The target was a cytochrome c domain-containing protein from Flavobacteriales, and the sequence used may represent just one domain of it. The binding site combined a stretch of loops, rich in exposed backbone groups and polar side chains, with a neighbouring hydrophobic patch built from helix, strand and loop residues.

Target sequence: MKTKMKTILSVCMLASLLYACTKSDKGPLDCSGIENGTAITDDCGDCHKWMIYNYVTHAVTEIDDTTNALLGATEMFTSPNNPMNPAWNASCTDCNEILNGIAALDTCGTCHSSYMYAPPGGVTPVATLADTAGLEGMFILAGSPLDIANNPSWNNCK

Starting minibinder, 72 residues long: NEKNAERVFKKIEKYGSFDAFAKDMKKKFSLTEFEERILKRLKSAYRIYKKQGRKKLFLQVLAQNPLVDLFQ

Computed backbone of the complex, before any changes:
Amino acid sequence: MKTKMKTILSVCMLASLLYACTKSDKGPLDCSGIENGTAITDDCGDCHKWMIYNYVTHAVTEIDDTTNALLGATEMFTSPNNPMNPAWNASCTDCNEILNGIAALDTCGTCHSSYMYAPPGGVTPVATLADTAGLEGMFILAGSPLDIANNPSWNNCK
Amino acid sequence: NEKNAERVFKKIEKYGSFDAFAKDMKKKFSLTEFEERILKRLKSAYRIYKKQGRKKLFLQVLAQNPLVDLFQ
């Protein structure tokens, strides 16, 4: 009687483990690692969530998943890639607002472009490293010792 | 200099991503806001390098970067 009850309990516990091992329908992970999440990656590789915007209070709240969320009467979904979001592409946008740009901000708040230097007297600003293709001369990084030696405007707060 | 630029390049490649490298450099060296902007610009240059190659040009960016001697 005890042995049969122990055997039945062991089988029930094993059956429960087998039910717990049933196939789970895993949805795809978004860039935040959330199953069925709606986060999207910007052009710099940074992950951003969708937001709920209240157009009366101006409150903004991040949301993991837009597909099952309920909106309040004065709320709307807003994509992180909207033009008014300063966080979109912020990690690789330079002080000239160039994606993957290589301009430098000095201590005066002046933005200086990098350039190709081709003597005598040739200076061609470049927005990104890709823009150096087909240009003659030596690449000079804005704010480098080479630039500062030949750029009297660097940190000239007038 | 060119020697330190090559060392830093190899270090960046070891991390597997620029963001992992940048996170560790910020942690190790307590970078100022100005120095973080310099590091941000290095990310921008590295992203173009990964898309288009031209390693010699990226090494010139590293050689001219004021933080390269710190990161070596």
């Amino acid at each position: 009687m005890k042995t049969k009850m122990k055997t039945i309990l062991s089988v029930c516990m094993l059956a429960s483990l087998l039910y717990a091992c049933t196939k789970s329908d895993k949805g795809p992970l978004d860039c935040s690692g959330i199953e069925n999440g709606t986060a999207i990656t910007d052009d710099c590789g940074d992950c951003h969530k969708w937001m709920i915007y209240n157009y009366v209070t101006h409150a903004v709240t991040e949301i993991d998943d837009t597909t099952n969320a309920l909106l309040g009467a004065t709320e709307m979904f807003t994509s992180p890639n909207n033009p008014m979001n300063p966080a979109w592409n912020a990690s690789c946008t330079d002080c000239n607002e160039i994606l993957n740009g290589i301009a430098a901000l000095d201590t005066c708040g002046t933005c200086h472009s990098s350039y190709m230097y081709a003597p005598p007297g040739g200076v061609t600003p470049v927005a990104t490293l890709a823009d150096t293709a087909g240009l003659e001369g030596m690449f000079i990084l804005a704010g480098s010792p080479l630039d500062i030696a030949n750029n009297p405007s660097w940190n000239n707060c007038k | 200099n060119e020697k330190n630029a090559e060392r830093v390049f190899k270090k960046i490649e070891k991390y597997g991503s620029f963001d992992a490298f940048a996170k560790d450099m910020k942690k190790k060296f307590s970078l100022t806001e100005f120095e973080e902007r310099i590091l941000k610009r290095l990310k921008s240059a590295y992203r173009i390098y990964k898309k288009q190659g031209r390693k010699k040009l990226f090494l010139q960016v590293l050689a001219q970067n004021p933080l390269v001697d710190l990161f070596q």

No experiment stands behind the structures or binding outcomes described here; all of them are predictions.

In the starting model, the binder's third helix lay along the target's loops, around Cys44 and Ala90 to Ile102, and extended to target Leu129. Its fourth helix covered the hydrophobic patch of target Leu129, Phe139 and Leu141. Each candidate below carried one change to the template, meaning the best design up to that point, and was compared with it.

## Candidate 1: L70K

Binder Leu70 sat in a loop near the C terminus and had no lasting contact with the target. With lysine in its place, the candidate outperformed the starting design in silico.

Lys70 did not engage the target either, and binder Gln64 lost its close packing against target Ser144, so the contacts do not explain the gain. A charged side chain may simply have suited this loop better than a greasy one. L70K was carried forward into the template.

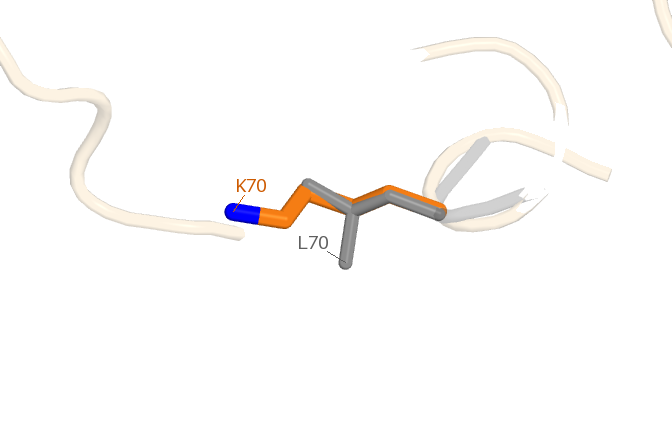
The binder's L70K change, with the old side chain in gray and the new one in orange; target residues, blue in the close-ups, are too distant to appear here. Only one of the repeated predictions is pictured each time, with dashes for its possible hydrogen bonds; some don't hold up in repeat predictions, and the text doesn't count them.

## Candidate 2: K43D

Lys43, on the binder's third helix, formed a salt bridge with target Asp46 and hydrogen bonds to target Ser91 and the backbone of Cys44, against which it also rested. Changing it to aspartate was predicted to impair binding severely.

No reliable bound arrangement emerged. Aspartate is much shorter than lysine, cannot donate the same hydrogen bonds, and would bring a negative charge toward target Asp46. The change probably both removed an anchor and introduced repulsion, and it was discarded.

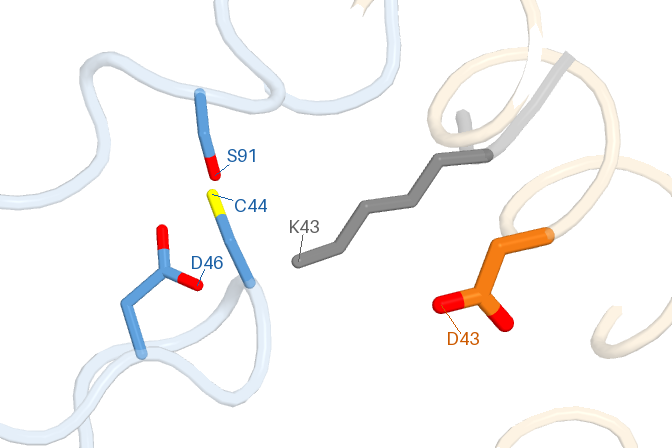
The binder's K43D change, shown with target Cys44, Asp46 and Ser91.

## Candidate 3: R37F

Earlier in the third helix, binder Arg37 only grazed target Leu105. The candidate with phenylalanine here came out far behind in the prediction.

The binder could not be placed on the target with confidence, leaving no new contacts to inspect. An aromatic ring might seem a natural partner for leucine, but the position may have needed arginine's charge or flexibility, neither of which phenylalanine offers. The template kept Arg37.

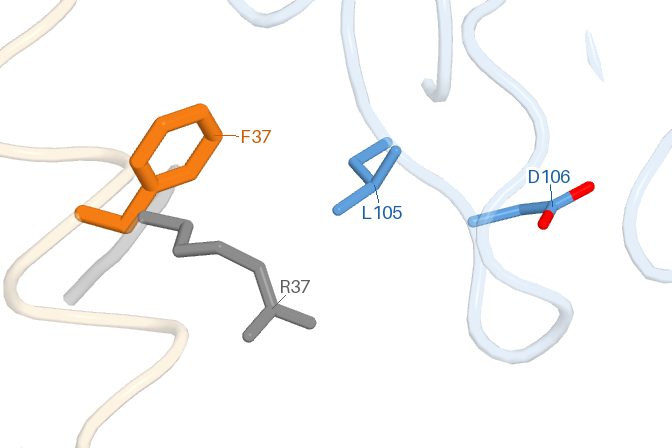
The binder's R37F change, shown with target Leu105 and Asp106.

## Candidate 4: K40L

Binder Lys40, also on the third helix, hydrogen-bonded to the backbone of target Ala90 and Thr93 and leaned against Ser91. A leucine at this position left predicted binding about the same.

Leu40 kept the contact with target Ser91 but gave up the hydrogen bonds. Next door, binder Arg41 shifted from target Leu141 and Ala142 toward Asp94 and the backbone of Thr93 and Gly101. Its new interactions may have offset the loss, a reminder that one change can rearrange its neighbours. The change was not retained.

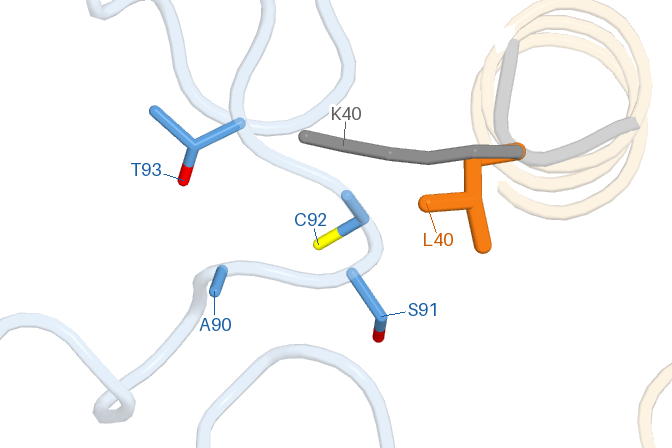
The binder's K40L change beside target Ala90, Ser91, Cys92 and Thr93.

## Candidate 5: L57A

On the fourth helix, binder Leu57 nestled against target Leu129, Thr132 and Phe139. Trimming it to alanine produced a much poorer predicted binder.

The model gave no trustworthy complex. Alanine's methyl group cannot fill the space that leucine occupies, so the likely cause was a gap over the hydrophobic patch, with less nonpolar surface shielded from water. Leu57 stayed.

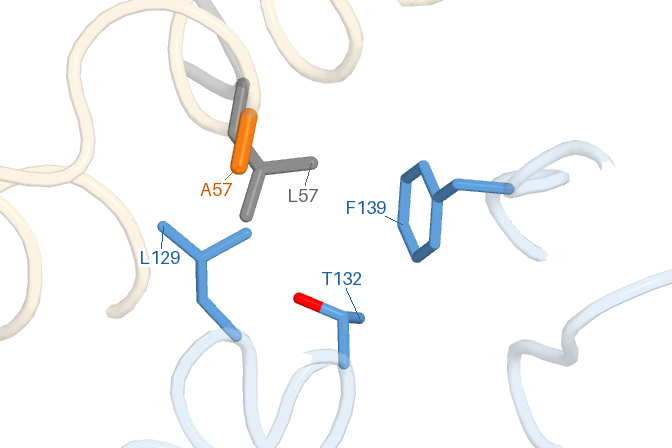
The binder's L57A change, shown with target Leu129, Thr132 and Phe139.

## Candidate 6: A45S

Ala45, on the binder's third helix, sat against target Leu129. When it became serine, the candidate underperformed the template in silico by a wide margin.

Ser45 made only glancing contact with target Ile102 and Leu129, and binder Val61 lost touch with target Leu141. Serine adds just a hydroxyl, but burying that group among hydrocarbon side chains costs it its hydrogen bonds to water. That penalty plausibly explains why so small a change mattered so much. It was dropped.

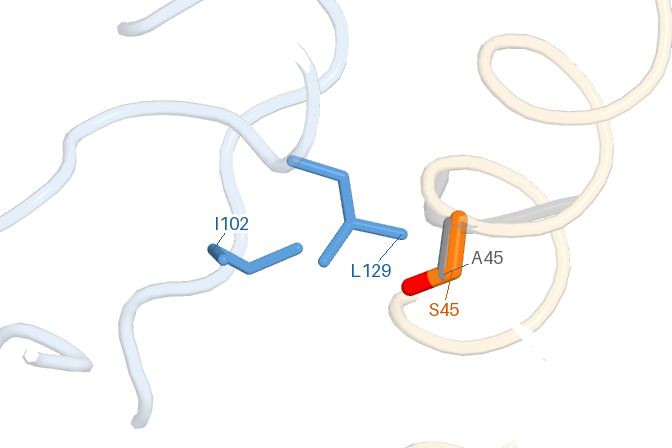
The binder's A45S change beside target Ile102 and Leu129.

## Candidate 7: L57I

Binder Leu57, in contact with target Leu129, Thr132 and Phe139, was next exchanged for isoleucine. This candidate finished roughly level with the template in the prediction.

Ile57 reached the same target residues, and binder Arg54 picked up a contact with target Ala133. Taken with the alanine result, this suggests that the position needed hydrophobic bulk but was tolerant of where the side chain branched. With no clear gain, the template kept leucine.

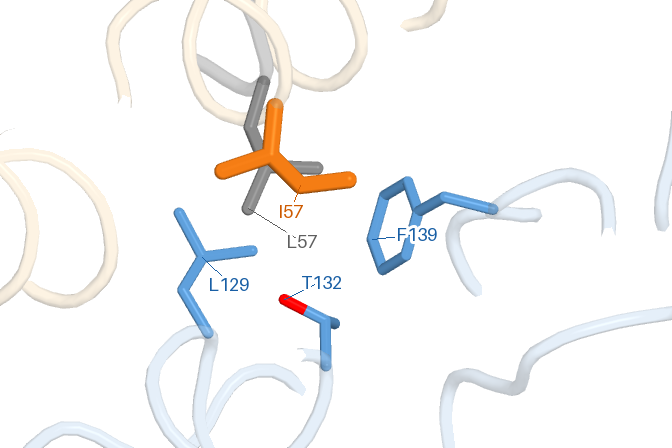
The binder's L57I change, shown with target Leu129, Thr132 and Phe139.

## Candidate 8: R37I

Binder Arg37, with its faint contact to target Leu105, was changed to isoleucine. The result was a poorer predicted binder.

Ile37 had no persistent target contact. Binder Lys40 lost its hydrogen bonds to the target backbone, while binder Arg41 left target Leu141 and engaged Thr93 and Asp94. Similar shifts had been tolerated with K40L, so they are unlikely to be the whole explanation. Since both hydrophobic replacements fared badly, Arg37 may have contributed through its positive charge near an acidic part of the target. The change was set aside.

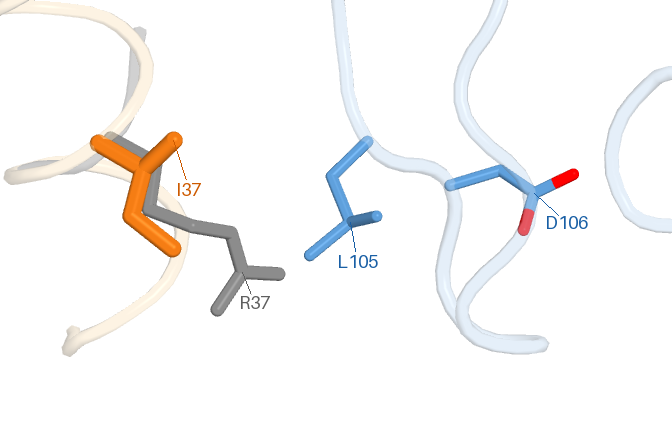
The binder's R37I change near target Leu105 and Asp106.

## Candidate 9: I38A

Ile38 lay on the binder's third helix without steadily touching the target. Shortening it to alanine was predicted to improve binding.

Ala38 likewise stayed clear of the target, but other contacts changed. Binder Arg37 settled against target Leu105, binder Arg41 met target Ala104, and binder Gln64 regained its packing with target Ser144, although binder Val61 lost contact with target Leu141. Alanine favors helices and takes up little room, so it may have helped this helix seat its neighbouring side chains. The template now carried I38A/L70K.

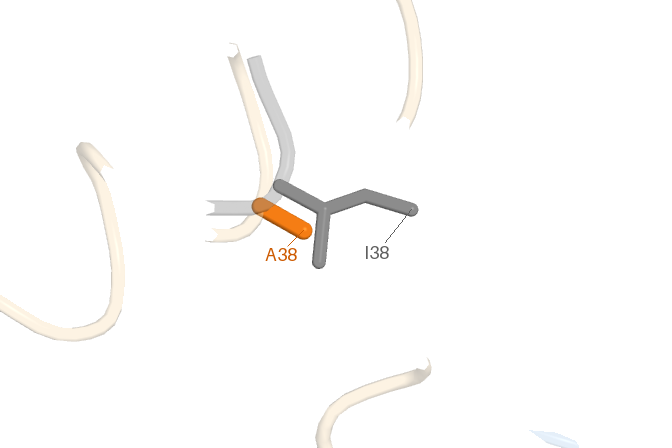
The binder's I38A change, with no target residue near enough to be drawn.

## Candidate 10: Y15A

Tyr15 belonged to the binder's first helix and had no stable contact with the target. Replacing it with alanine made little difference in silico.

Ala15 also lay outside the interface. The large ring was apparently dispensable for the modelled complex, though that says little about the stability of the free binder. The template was unchanged.

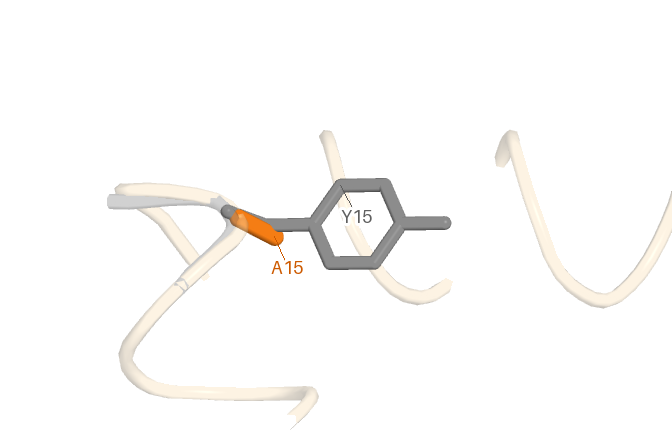
The binder's Y15A change, with no target residue within drawing range.

## Candidate 11: S30N

Binder Ser30 occupied a loop ahead of the third helix and made no regular contact with the target. With asparagine there, the candidate came out neither clearly ahead nor behind in the prediction.

Asn30 found no partner on the target. Both residues are small, polar and common in loops, which probably made them interchangeable here. Serine was kept.

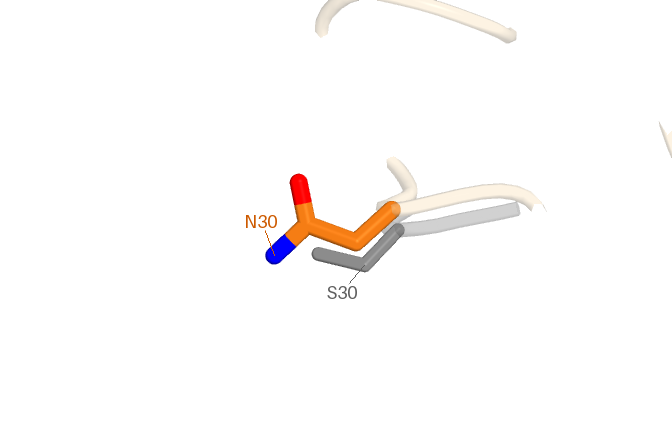
The binder's S30N change, with no target residue close enough to show.

## Candidate 12: K51E

Near the end of the third helix, binder Lys51 brushed target Asn100. Reversing its charge with glutamate gave a comparable predicted binder.

Glu51 made no sustained contact with the target. Unlike binder Lys43, this lysine had no salt bridge across the interface to lose, which may be why charge reversal was tolerated here. The change was not adopted.

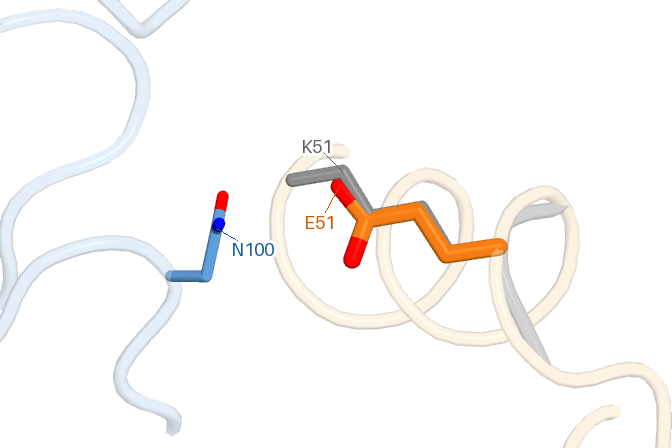
The binder's K51E change near target Asn100.

## Candidate 13: A45D

Binder Ala45, still resting on target Leu129, was changed to aspartate. The candidate fell far behind the template in the prediction.

No dependable binding mode was found. A carboxylate is even more costly to bury than serine's hydroxyl, so the result fits the idea that this spot called for a nonpolar side chain. Alanine remained.

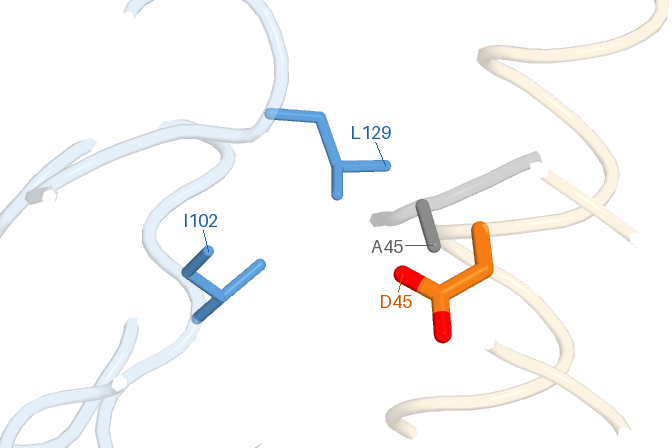
The binder's A45D change beside target Ile102 and Leu129.

## Candidate 14: R41Y

From the third helix, binder Arg41 lay along target Ile102 and Ala104 and hydrogen-bonded to the backbone of target Ala142. Tyrosine in its place was predicted to impair binding greatly.

The complex could no longer be modelled with confidence. Arginine pairs a flexible hydrocarbon stem with a charged tip that donates hydrogen bonds, and here it linked separate segments of the target. A rigid tyrosine ring probably could not follow the same path. The template kept Arg41.

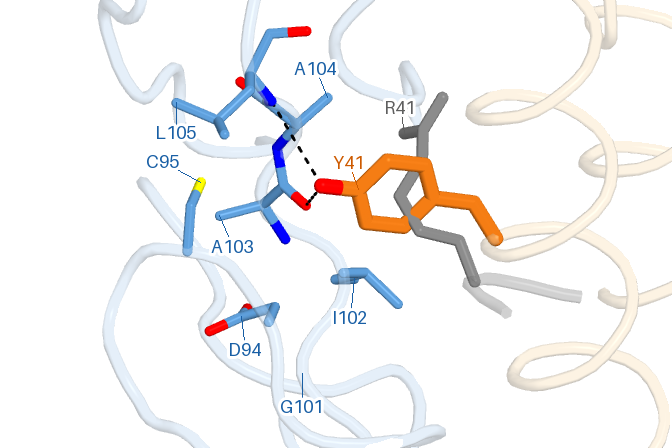
The binder's R41Y change among target Asp94, Cys95 and Gly101 through Leu105.

## Candidate 15: Q52H

Gln52, at the end of the binder's third helix, was in contact with target Ala130. The histidine variant performed about as well as the template in silico.

His52 only skimmed target Ala130. Loosening this contact had little effect, suggesting that it was a minor one at the rim of the interface. Glutamine stayed in place.

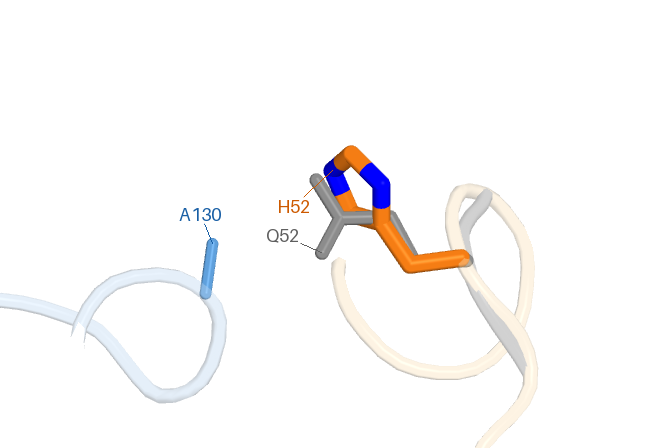
The binder's Q52H change beside target Ala130.

## Candidate 16: A45L

Binder Ala45, whose methyl group met target Leu129, was replaced with leucine. This candidate heavily underperformed the template in silico.

Leu45 touched target Leu141 as well as Leu129, and binder Arg47 gained a contact with target Gly45. Binder Asp19 also moved away from the like charge of target Asp46. However, binder Arg37 lost its packing against target Leu105, and binder Lys40 lost its hydrogen bond to target Ala90. The larger side chain may have wedged the helix out of position despite its added contacts. With serine and aspartate also disfavored, the position appeared to need a residue both small and nonpolar, and the change was rejected.

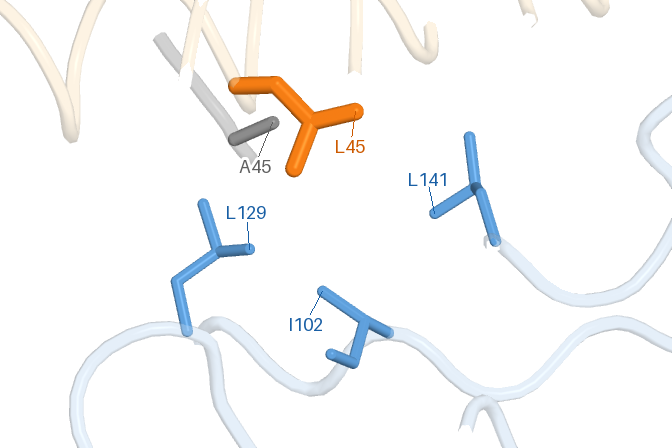
The binder's A45L change, shown with target Ile102, Leu129 and Leu141.

## The resulting design

The best design overall was candidate 9, carrying I38A/L70K. It was a far better predicted binder than the starting design, and its interface was modelled with confidence.

Final sequence: NEKNAERVFKKIEKYGSFDAFAKDMKKKFSLTEFEERALKRLKSAYRIYKKQGRKKLFLQVLAQNPLVDKFQ

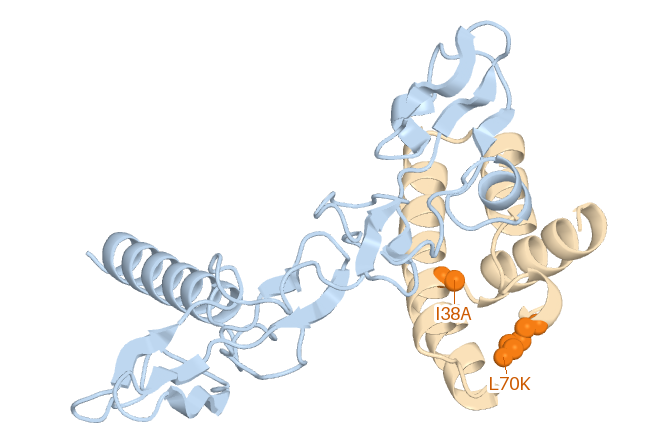
The whole final complex, with the target in pale blue, the binder in pale orange and the side chains changed by I38A/L70K as orange spheres.

## What this target wants from a binder

Along the target's loops, the predictions favored long, positively charged side chains that donate hydrogen bonds. Binder Lys43 paired with target Asp46, and binder Arg41 reached from target Ile102 to the backbone of Ala142. Binder Arg37 was preferred to either hydrophobic replacement despite its modest contact. Binder Ser44 and Arg47 also bonded to the target backbone, though neither was varied.

Over the hydrophobic patch, the predictions favored nonpolar side chains of matching size: alanine at binder position 45, and leucine or isoleucine at position 57. Binder Ile48 and Val61 extended this surface, while binder Arg54 and Gln64 added hydrogen bonds around it, all with their individual importance untested.

The changes to avoid, according to these models, were an acidic residue at binder position 43, tyrosine at 41, hydrophobic residues at 37, loss of bulk at 57, and added polarity or bulk at 45. Positions 15, 30, 40, 51 and 52 each tolerated the one replacement tried. The predicted gains came from alanine at 38 and lysine at 70, neither in steady contact with the target, so the predictions favored preserving the central contacts while adjusting residues outside them.